An arginine projecting from a helix marked one side of the binding site on this target, a universal stress protein family protein. Around it lay proline-rich surfaces and a short strand. The binder was a helical, 79-residue minibinder. All structures and binding changes here came from a computational model, and none was measured.

Target sequence: MKEGSAMTPLPSHPRRDRAPRLARAGLVRPVAAVLTDRIDDLAVAETAARMALPRRVPLLLIAVMPPDIHRQGDGPLSAPLRAVLARVMPRIGPHATGYIPEVFHLPSGRGSRLAAAGELLALAARHRAPDVVAARSGPEGLDAFTLIEAASLRGGQSVHTVAPAAWVPLRSPSP

Starting binder: NKKEILKEFIEQFVKIDREYKKSGDDDEESYLKFFEKMMDLLEKFSDKFSDDELYALFFFYFRNLDKLKEFIEIFFKSQ

Folding the sequences together gives this model.
């Protein structure tokens, strides 16, 4: 049948307990962009796209969402994900080889300082994304420094930081 | 009957992709219209595919139809 997570109790935050089949087949190594529904998302998505283009790999677009306290199971078609994607796709979509959307719900409780970052990096690793682009600031536990520390402890991934968008116009007149 | 549903989806996807490419417009507004049509198509079929199948159908390599068809065939065949 369809979903393979039926053997364990459903957690209070979203999880994927198996790698996507395309990633397991070794067909992609995307560049991940951590999108937090903030103005920095454009710079994050653009940076990820510039990294992915010469490699001819897709983008893994991870939309960070509030805790899924009621376990509503946001999929790739959820309205919050569409809204986040709609803000970045006009800038990057014409030039991307492809993209893989994901939803990451923040943990609902207070775990360790690195728990959210570790879970997000694990999601990226399930897609075999070696590079993760994130804004310097972000939701608690998902700022670039915390992600870098978590990636250092996990191994196998590099986190790339983007300067705050407050100093970069959203639509620059440059080429 | 998943094969027939997939065929219908691919036919509509190709139509939307062809219209976008034929326009020649590469500005952000044109891409947003294309993106929204694709999201509407996926929503129309949302109760017919799993999340893994939706990844294969829309967001991965959708601008390269030959690669998308290849990956969909591998993915759905390996049930």
């Amino acid at each position: 049948m369809k979903e393979g997570s039926a053997m364990t109790p459903l957690p209070s935050h979203p999880r994927r307990d198996r790698a996507p089949r395309l990633a397991r087949a070794g067909l992609v190594r995307p560049v991940a962009a951590v999108l937090t529904d903030r103005i920095d998302d454009l710079a994050v998505a653009e940076t990820a796209a510039r990294m992915a283009l010469p490699r001819r790999v897709p983008l893994l677009l991870i939309a960070v969402m509030p805790p899924d306290i009621h376990r509503q199971g946001d999929g790739p078609l959820s309205a919050p994900l569409r809204a986040v994607l709609a803000r970045v796709m006009p800038r990057i979509g014409p030039h991307a080889t492809g993209y893989i959307p994901e939803v990451f719900h923040l943990p609902s409780g207070r775990g360790s300082r690195l728990a959210a970052a570790g879970e997000l990096l694990a999601l990226a690793a399930r897609h075999r994304a070696p590079d993760v682009v994130a804004a310097r600031s972000g939701p608690e536990g998902l700022d670039a420094f915390t992600l870098i520390e978590a990636a250092s402890l996990r191994g196998g991934q590099s986190v790339h930081t983007v300067a705050p968008a407050a100093w970069v116009p959203l639509r620059s007149p440059s080429p | 009957n998943k094969k027939e549903i997939l065929k219908e989806f691919i036919e509509q996807f190709v139509k939307i992709d062809r219209e976008y490419k034929k326009s020649g417009d590469d500005d952000e507004e044109s891409y947003l219209k294309f993106f929204e049509k694709m999201m509407d198509l996926l929503e129309k079929f949302s109760d017919k595919f799993s999340d893994d199948e939706l990844y294969a159908l829309f967001f991965f390599y959708f601008r390269n139809l030959d690669k998308l068809k290849e990956f969909i065939e591998i993915f759905f065949k390996s049930q």

At the start, the binder's second helix met that arginine, target Arg82, with Glu36, Asp40 and Glu43, while its third helix contacted target Tyr99, Pro101 and Glu102. Each round mutated the parent, the best design so far. Mutated residues always belong to the binder, and the partners they touched to the target.

## Round 1

Glu28 went to Asp, Tyr31 to Gln, Leu32 to Phe and Glu43 to Asp. The glutamates had formed salt bridges with Arg91 and Arg82 respectively, Tyr31 had covered Met89, Pro90, Gly93 and Pro94, and Leu32 had touched Ala86 and Pro90.

The predicted effect on binding was negative, and the variant could not be placed reliably. Shorter acids and a lost ring were plausible causes, though neither was isolated.

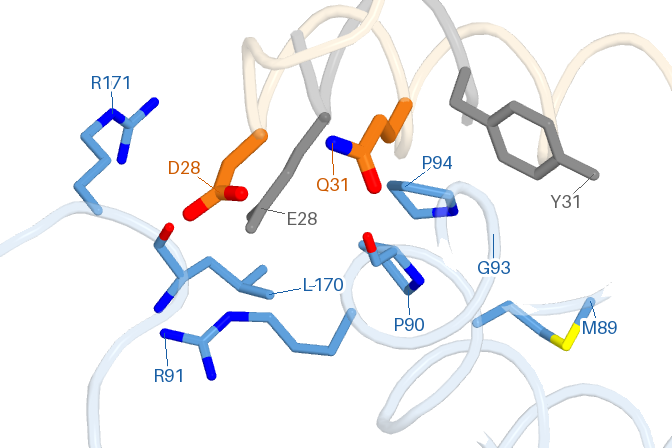
Tyr31 to Gln and Glu28 to Asp near target Met89, Pro90, Arg91 and Pro94, with old side chains gray, new ones orange and target residues blue. Here and below, any dashes link polar atoms that lie close in one sampled model; some don't hold up in repeat predictions, and the text doesn't count them.

## Round 2

Tyr55 went to Arg. The tyrosine had rested against Pro101 and Glu102, hydrogen bonding to the former's backbone and the latter's side chain.

With this mutation, the modelled complex was far more stable, and the variant became the parent. Arg55 kept the backbone bond, formed a salt bridge with Glu102 and reached Pro76 and Ile100. Binder Asp52 also engaged target Arg21. A long, positive side chain probably suited the acidic Glu102 better than a neutral ring.

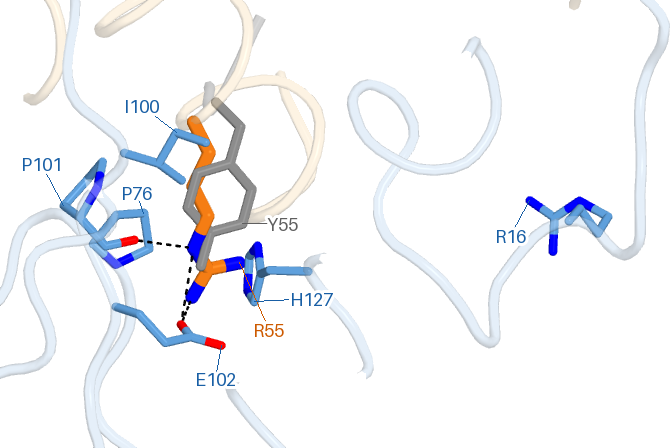
Tyr55 to Arg beside target Pro76, Ile100, Pro101 and Glu102.

## Round 3

Leu32 went to Val, Met39 to Tyr, Phe58 to Ile and Arg63 to Lys. Leu32 had touched Ala86 and Pro90, Met39 had lain against Leu77 and Arg82, and Phe58 against Tyr99 and Pro101. Arg63 had only grazed the target.

The predicted interaction was undermined, so the parent stayed. Tyr39 added a hydrogen bond to the Pro76 backbone, but Val32 lost Ala86, and binder Phe71 left target Leu27. Thinner packing may have outweighed the new bond.

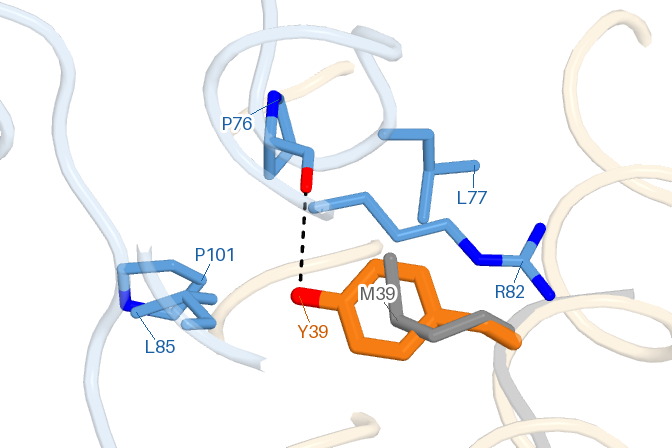
Met39 to Tyr near target Pro76, Leu77 and Arg82.

## Round 4

Glu43 went to Leu, Asp51 to Tyr, Glu53 to His and Phe75 to Tyr. Glu43 had paired with Arg82 and Glu53 with Arg21, while Asp51 had touched Pro76 and Phe75 had touched Arg21.

Relative to the parent, the set was predicted to be highly detrimental and was dropped. No dependable complex emerged. Removing three acids, two of them paired with arginines, was a likely cause.

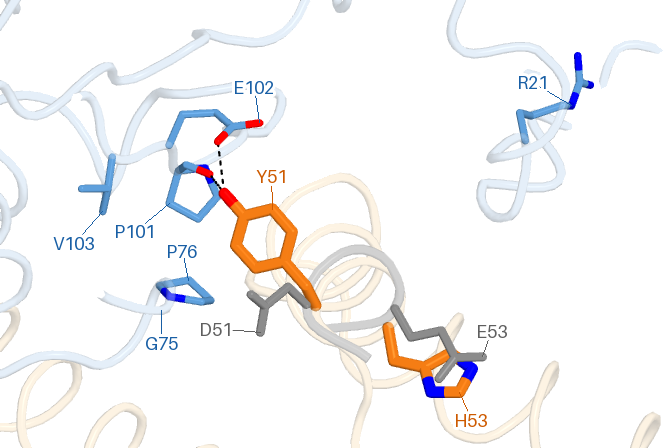
Asp51 to Tyr and Glu53 to His near target Arg21 and Pro76.

## Round 5

Glu28 went to Phe. The glutamate had leaned on Pro90 and formed a salt bridge with Arg91.

The mutation was computed to be unfavorable for binding and was not kept. Phe28 still touched Pro90 but could not replace the salt bridge, suggesting that charge mattered more here than nonpolar surface.

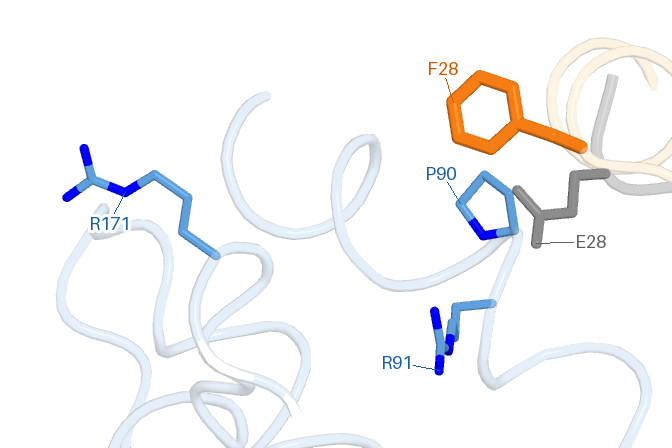
Glu28 to Phe beside target Pro90 and Arg91.

## Round 6

Glu36 went to Gln and Leu42 to Ile. Glu36 had held Arg82 through a salt bridge and a backbone hydrogen bond, and Leu42 had touched Leu77.

Compared with the parent, the variant showed a predicted loss of affinity and was set aside. Ile42 retained Leu77, but Gln36 offered Arg82 only a hydrogen bond, and binder Glu53 lost its salt bridge with target Arg21. Weaker charge pairing probably contributed.

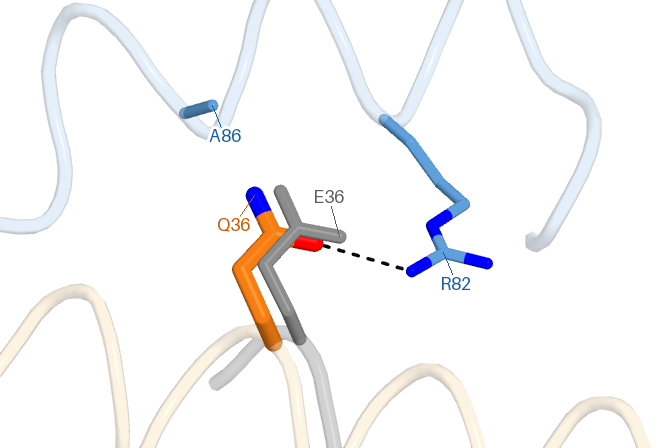
Glu36 to Gln near target Arg82 and Ala86.

## Round 7

Lys48 went to Tyr, Ala56 to Ile and Asn64 to Pro. Ala56 had just brushed Leu22, and the other two had no lasting contacts.

The predicted effect on binding was positive, and all three were carried forward. Ile56 settled against Arg21 and Leu22, while Tyr48 and Pro64 stayed clear of the target. Binder Phe62 gained target Met89, though binder Met39 lost target Leu77. The larger isoleucine may have filled a gap, but it was not tested alone.

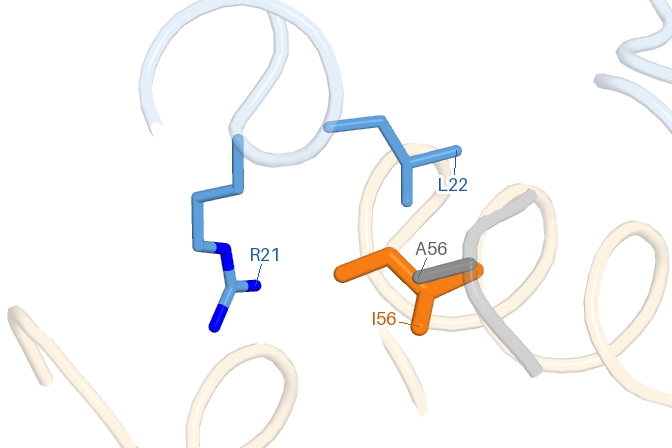
Ala56 to Ile beside target Arg21 and Leu22.

## Round 8

Leu54 went to Val. The leucine had sat against Pro76 and Leu77.

The modelled complex was about as stable as before, and the parent was retained. Val54 kept both partners, although binder Phe59 lost target Gly98. A smaller nonpolar side chain apparently sufficed.

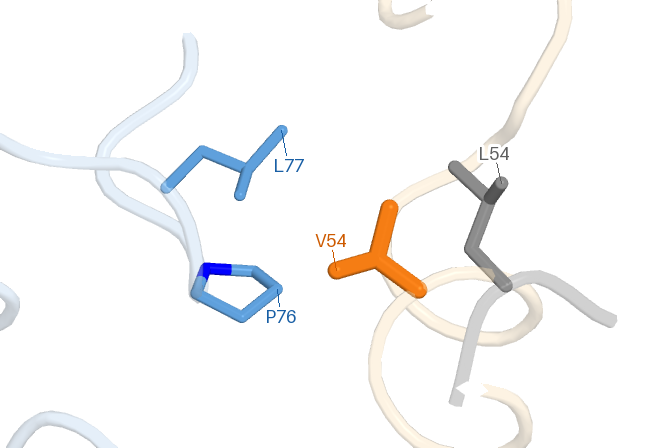
Leu54 to Val beside target Pro76 and Leu77.

## Round 9

Glu36 went to Lys, Phe58 to Ala, Arg63 to Phe and Lys77 to Arg. Glu36 had paired with Arg82, and Phe58 had spanned Leu85, Met89, Tyr99 and Pro101. Arg63 had skimmed Thr97 and Gly98, and Lys77 had no regular partner.

The predicted interaction was severely undermined, and the variant was discarded without a trustworthy pose. Lys36 could have repelled Arg82, and Ala58 could have left a hydrophobic cavity.

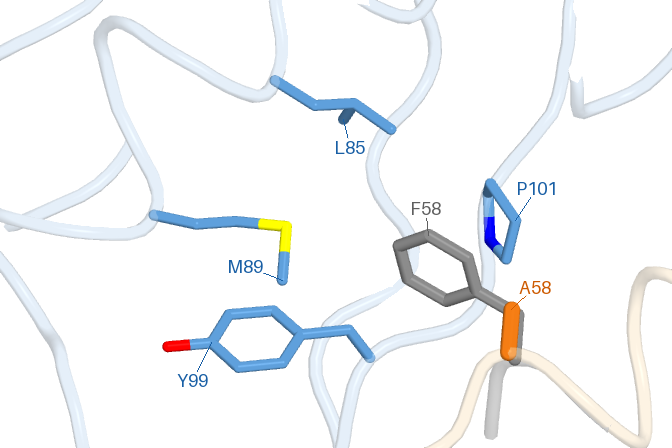
Phe58 to Ala, laid onto the parent's pose, among target Leu85, Met89, Tyr99 and Pro101.

## Round 10

Arg63 went to Ser and Ile74 to Val. Arg63 had lightly touched Thr97 and Gly98, as Ile74 had Leu27.

The pair was predicted to benefit binding and entered the parent. Ser63 hydrogen bonded to the Thr97 backbone, while Val74 made no consistent contact. The new bond may have helped, as might removing a positive charge near an arginine-rich target.

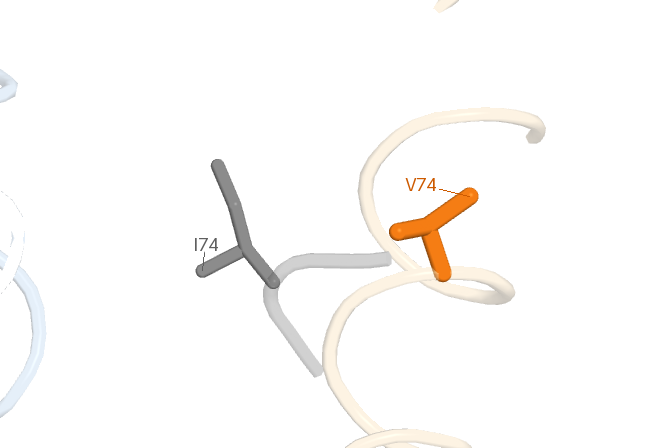
Ile74 to Val, with the old binder laid onto the new pose and no target residue close enough to draw.

## Round 11

Phe35 went to His. The ring had lain across Arg82, Leu85, Ala86 and Met89.

This was strongly unfavorable for predicted binding and was rejected. The model found no convincing placement. Histidine, smaller and more polar, probably could not cover this largely hydrophobic helix face.

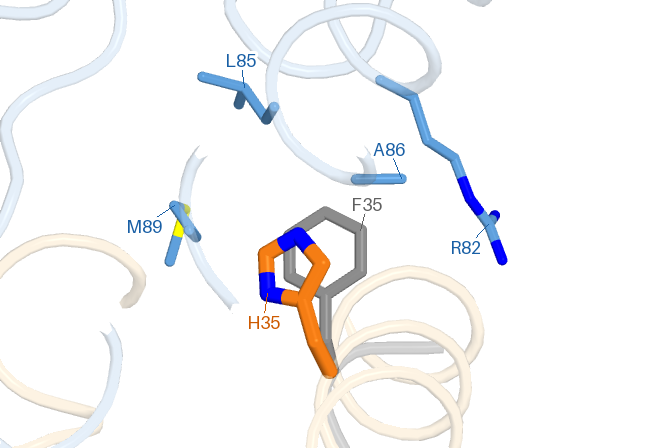
Phe35 to His, laid onto the parent's pose, against target Arg82, Leu85, Ala86 and Met89.

## Round 12

Tyr31 went to Trp and Phe58 to Leu. Tyr31 had covered Met89, Pro90, Gly93 and Pro94, and Phe58 had contacted Leu85, Met89, Tyr99 and Pro101.

The variant showed a large loss of predicted affinity, leaving the parent unchanged. Its pose was uncertain. Both replacements were hydrophobic, so shape may have mattered, with tryptophan too bulky or leucine lacking a flat ring.

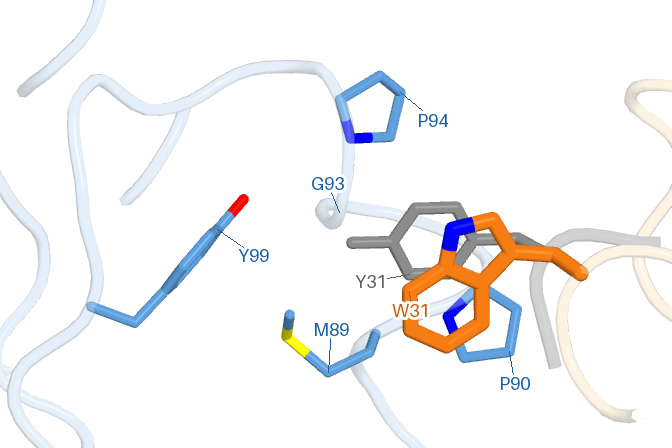
Tyr31 to Trp near target Met89, Pro90, Gly93 and Pro94.

## Round 13

Phe60 went to Tyr, Phe62 to Thr and Gln79 to Asp. Phe62 had touched Met89 and Tyr99, Gln79 had touched Arg21, and Phe60 had no stable contact.

The computed effect on binding was negative, and the set was dropped. Thr62 stayed against Tyr99 and hydrogen bonded to its backbone but lost Met89. Neither Tyr60 nor Asp79 engaged the target, and binder Phe35 and Phe58 lost target Arg82 and Met89 respectively. The cost could not be assigned to one mutation.

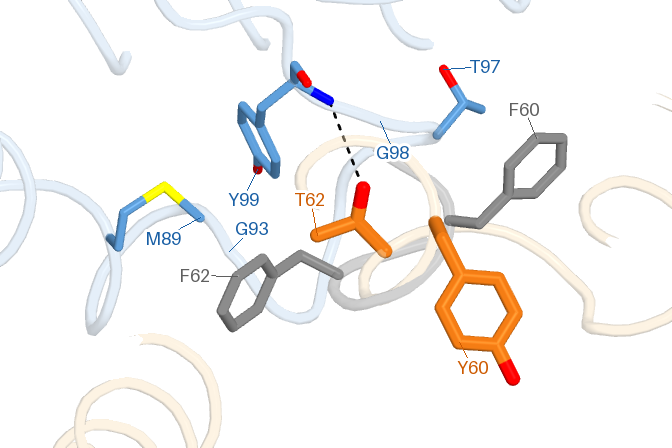
Phe62 to Thr and Phe60 to Tyr near target Met89, Thr97 and Tyr99.

## Round 14

Phe9 went to Val, Phe62 to Thr, Leu68 to Arg and Ser78 to Gly. Only Phe62 had held steady contacts, with Met89 and Tyr99.

The modelled complex was more stable, and this variant became the parent. Thr62 again bonded to the Tyr99 backbone, Gly78 grazed Arg21, and Val9 and Arg68 stayed off the target. Thr62 had also appeared in round 13, so the accompanying mutations probably made the difference, though the contacts did not show how.

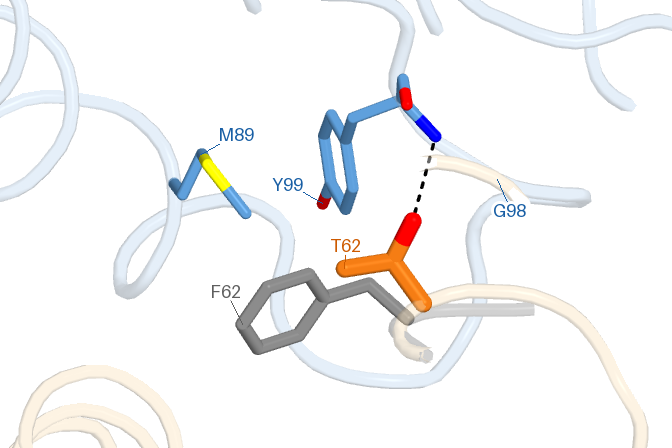
Phe62 to Thr near target Met89, Gly98 and Tyr99.

## Round 15

Ser30 went to Ala and Lys67 to Val. Neither had made persistent contact with the target.

The predicted interaction was roughly preserved, and the parent stayed. Val67 reached Thr97, and binder Asp25 and Asp26 picked up target Pro94 and His95. However, binder Asp52 and Glu53 lost their salt bridges with target Arg21, so gains and losses may have cancelled.

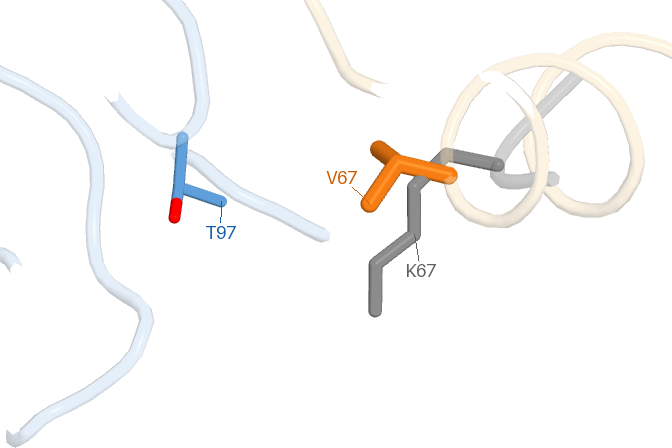
Lys67 to Val beside target Thr97.

## Resulting design

The best design came from round 14 and carried the mutations of rounds 2, 7, 10 and 14. It was predicted to bind far better than the starting binder, with a confidently modelled interface.

Its sequence: NKKEILKEVIEQFVKIDREYKKSGDDDEESYLKFFEKMMDLLEKFSDYFSDDELRILFFFYTSPLDKRKEFIEVFFKGQ

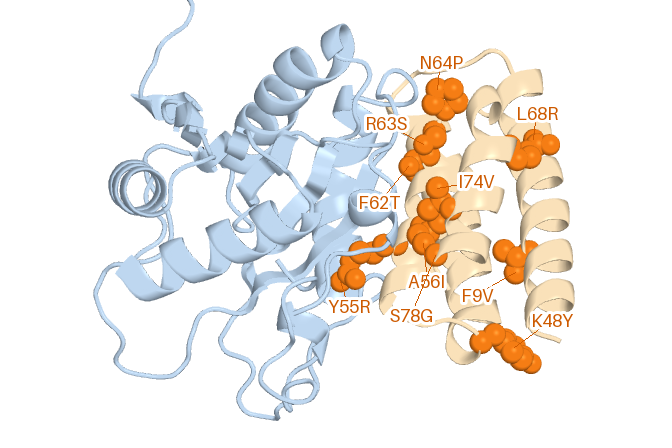
The whole complex, with the target pale blue, the binder pale orange and side chains that differ from the start as orange spheres.

## What the target wanted

The predictions favored acids facing the target's arginines: binder Glu28 at Arg91, Glu36, Asp40 and Glu43 at Arg82, and Asp52 and Glu53 at Arg21. Opposite target Glu102 they favored a positive charge, and binder Arg55 gave the clearest single gain.

They also favored the binder's Tyr31, Phe35 and Phe58 rings around target Met89, with nonpolar side chains at 32, 39, 42, 54, 56 and 59 covering neighboring surfaces. Position 54 tolerated valine. Small hydroxyl side chains at 62 and 63 could reach target backbone, though their benefit was never isolated.

The changes to avoid were removing, shortening or reversing the arginine-facing acids and replacing those three rings. The evidence was firmest for Glu28 and Phe35, each of which lost predicted affinity when mutated alone.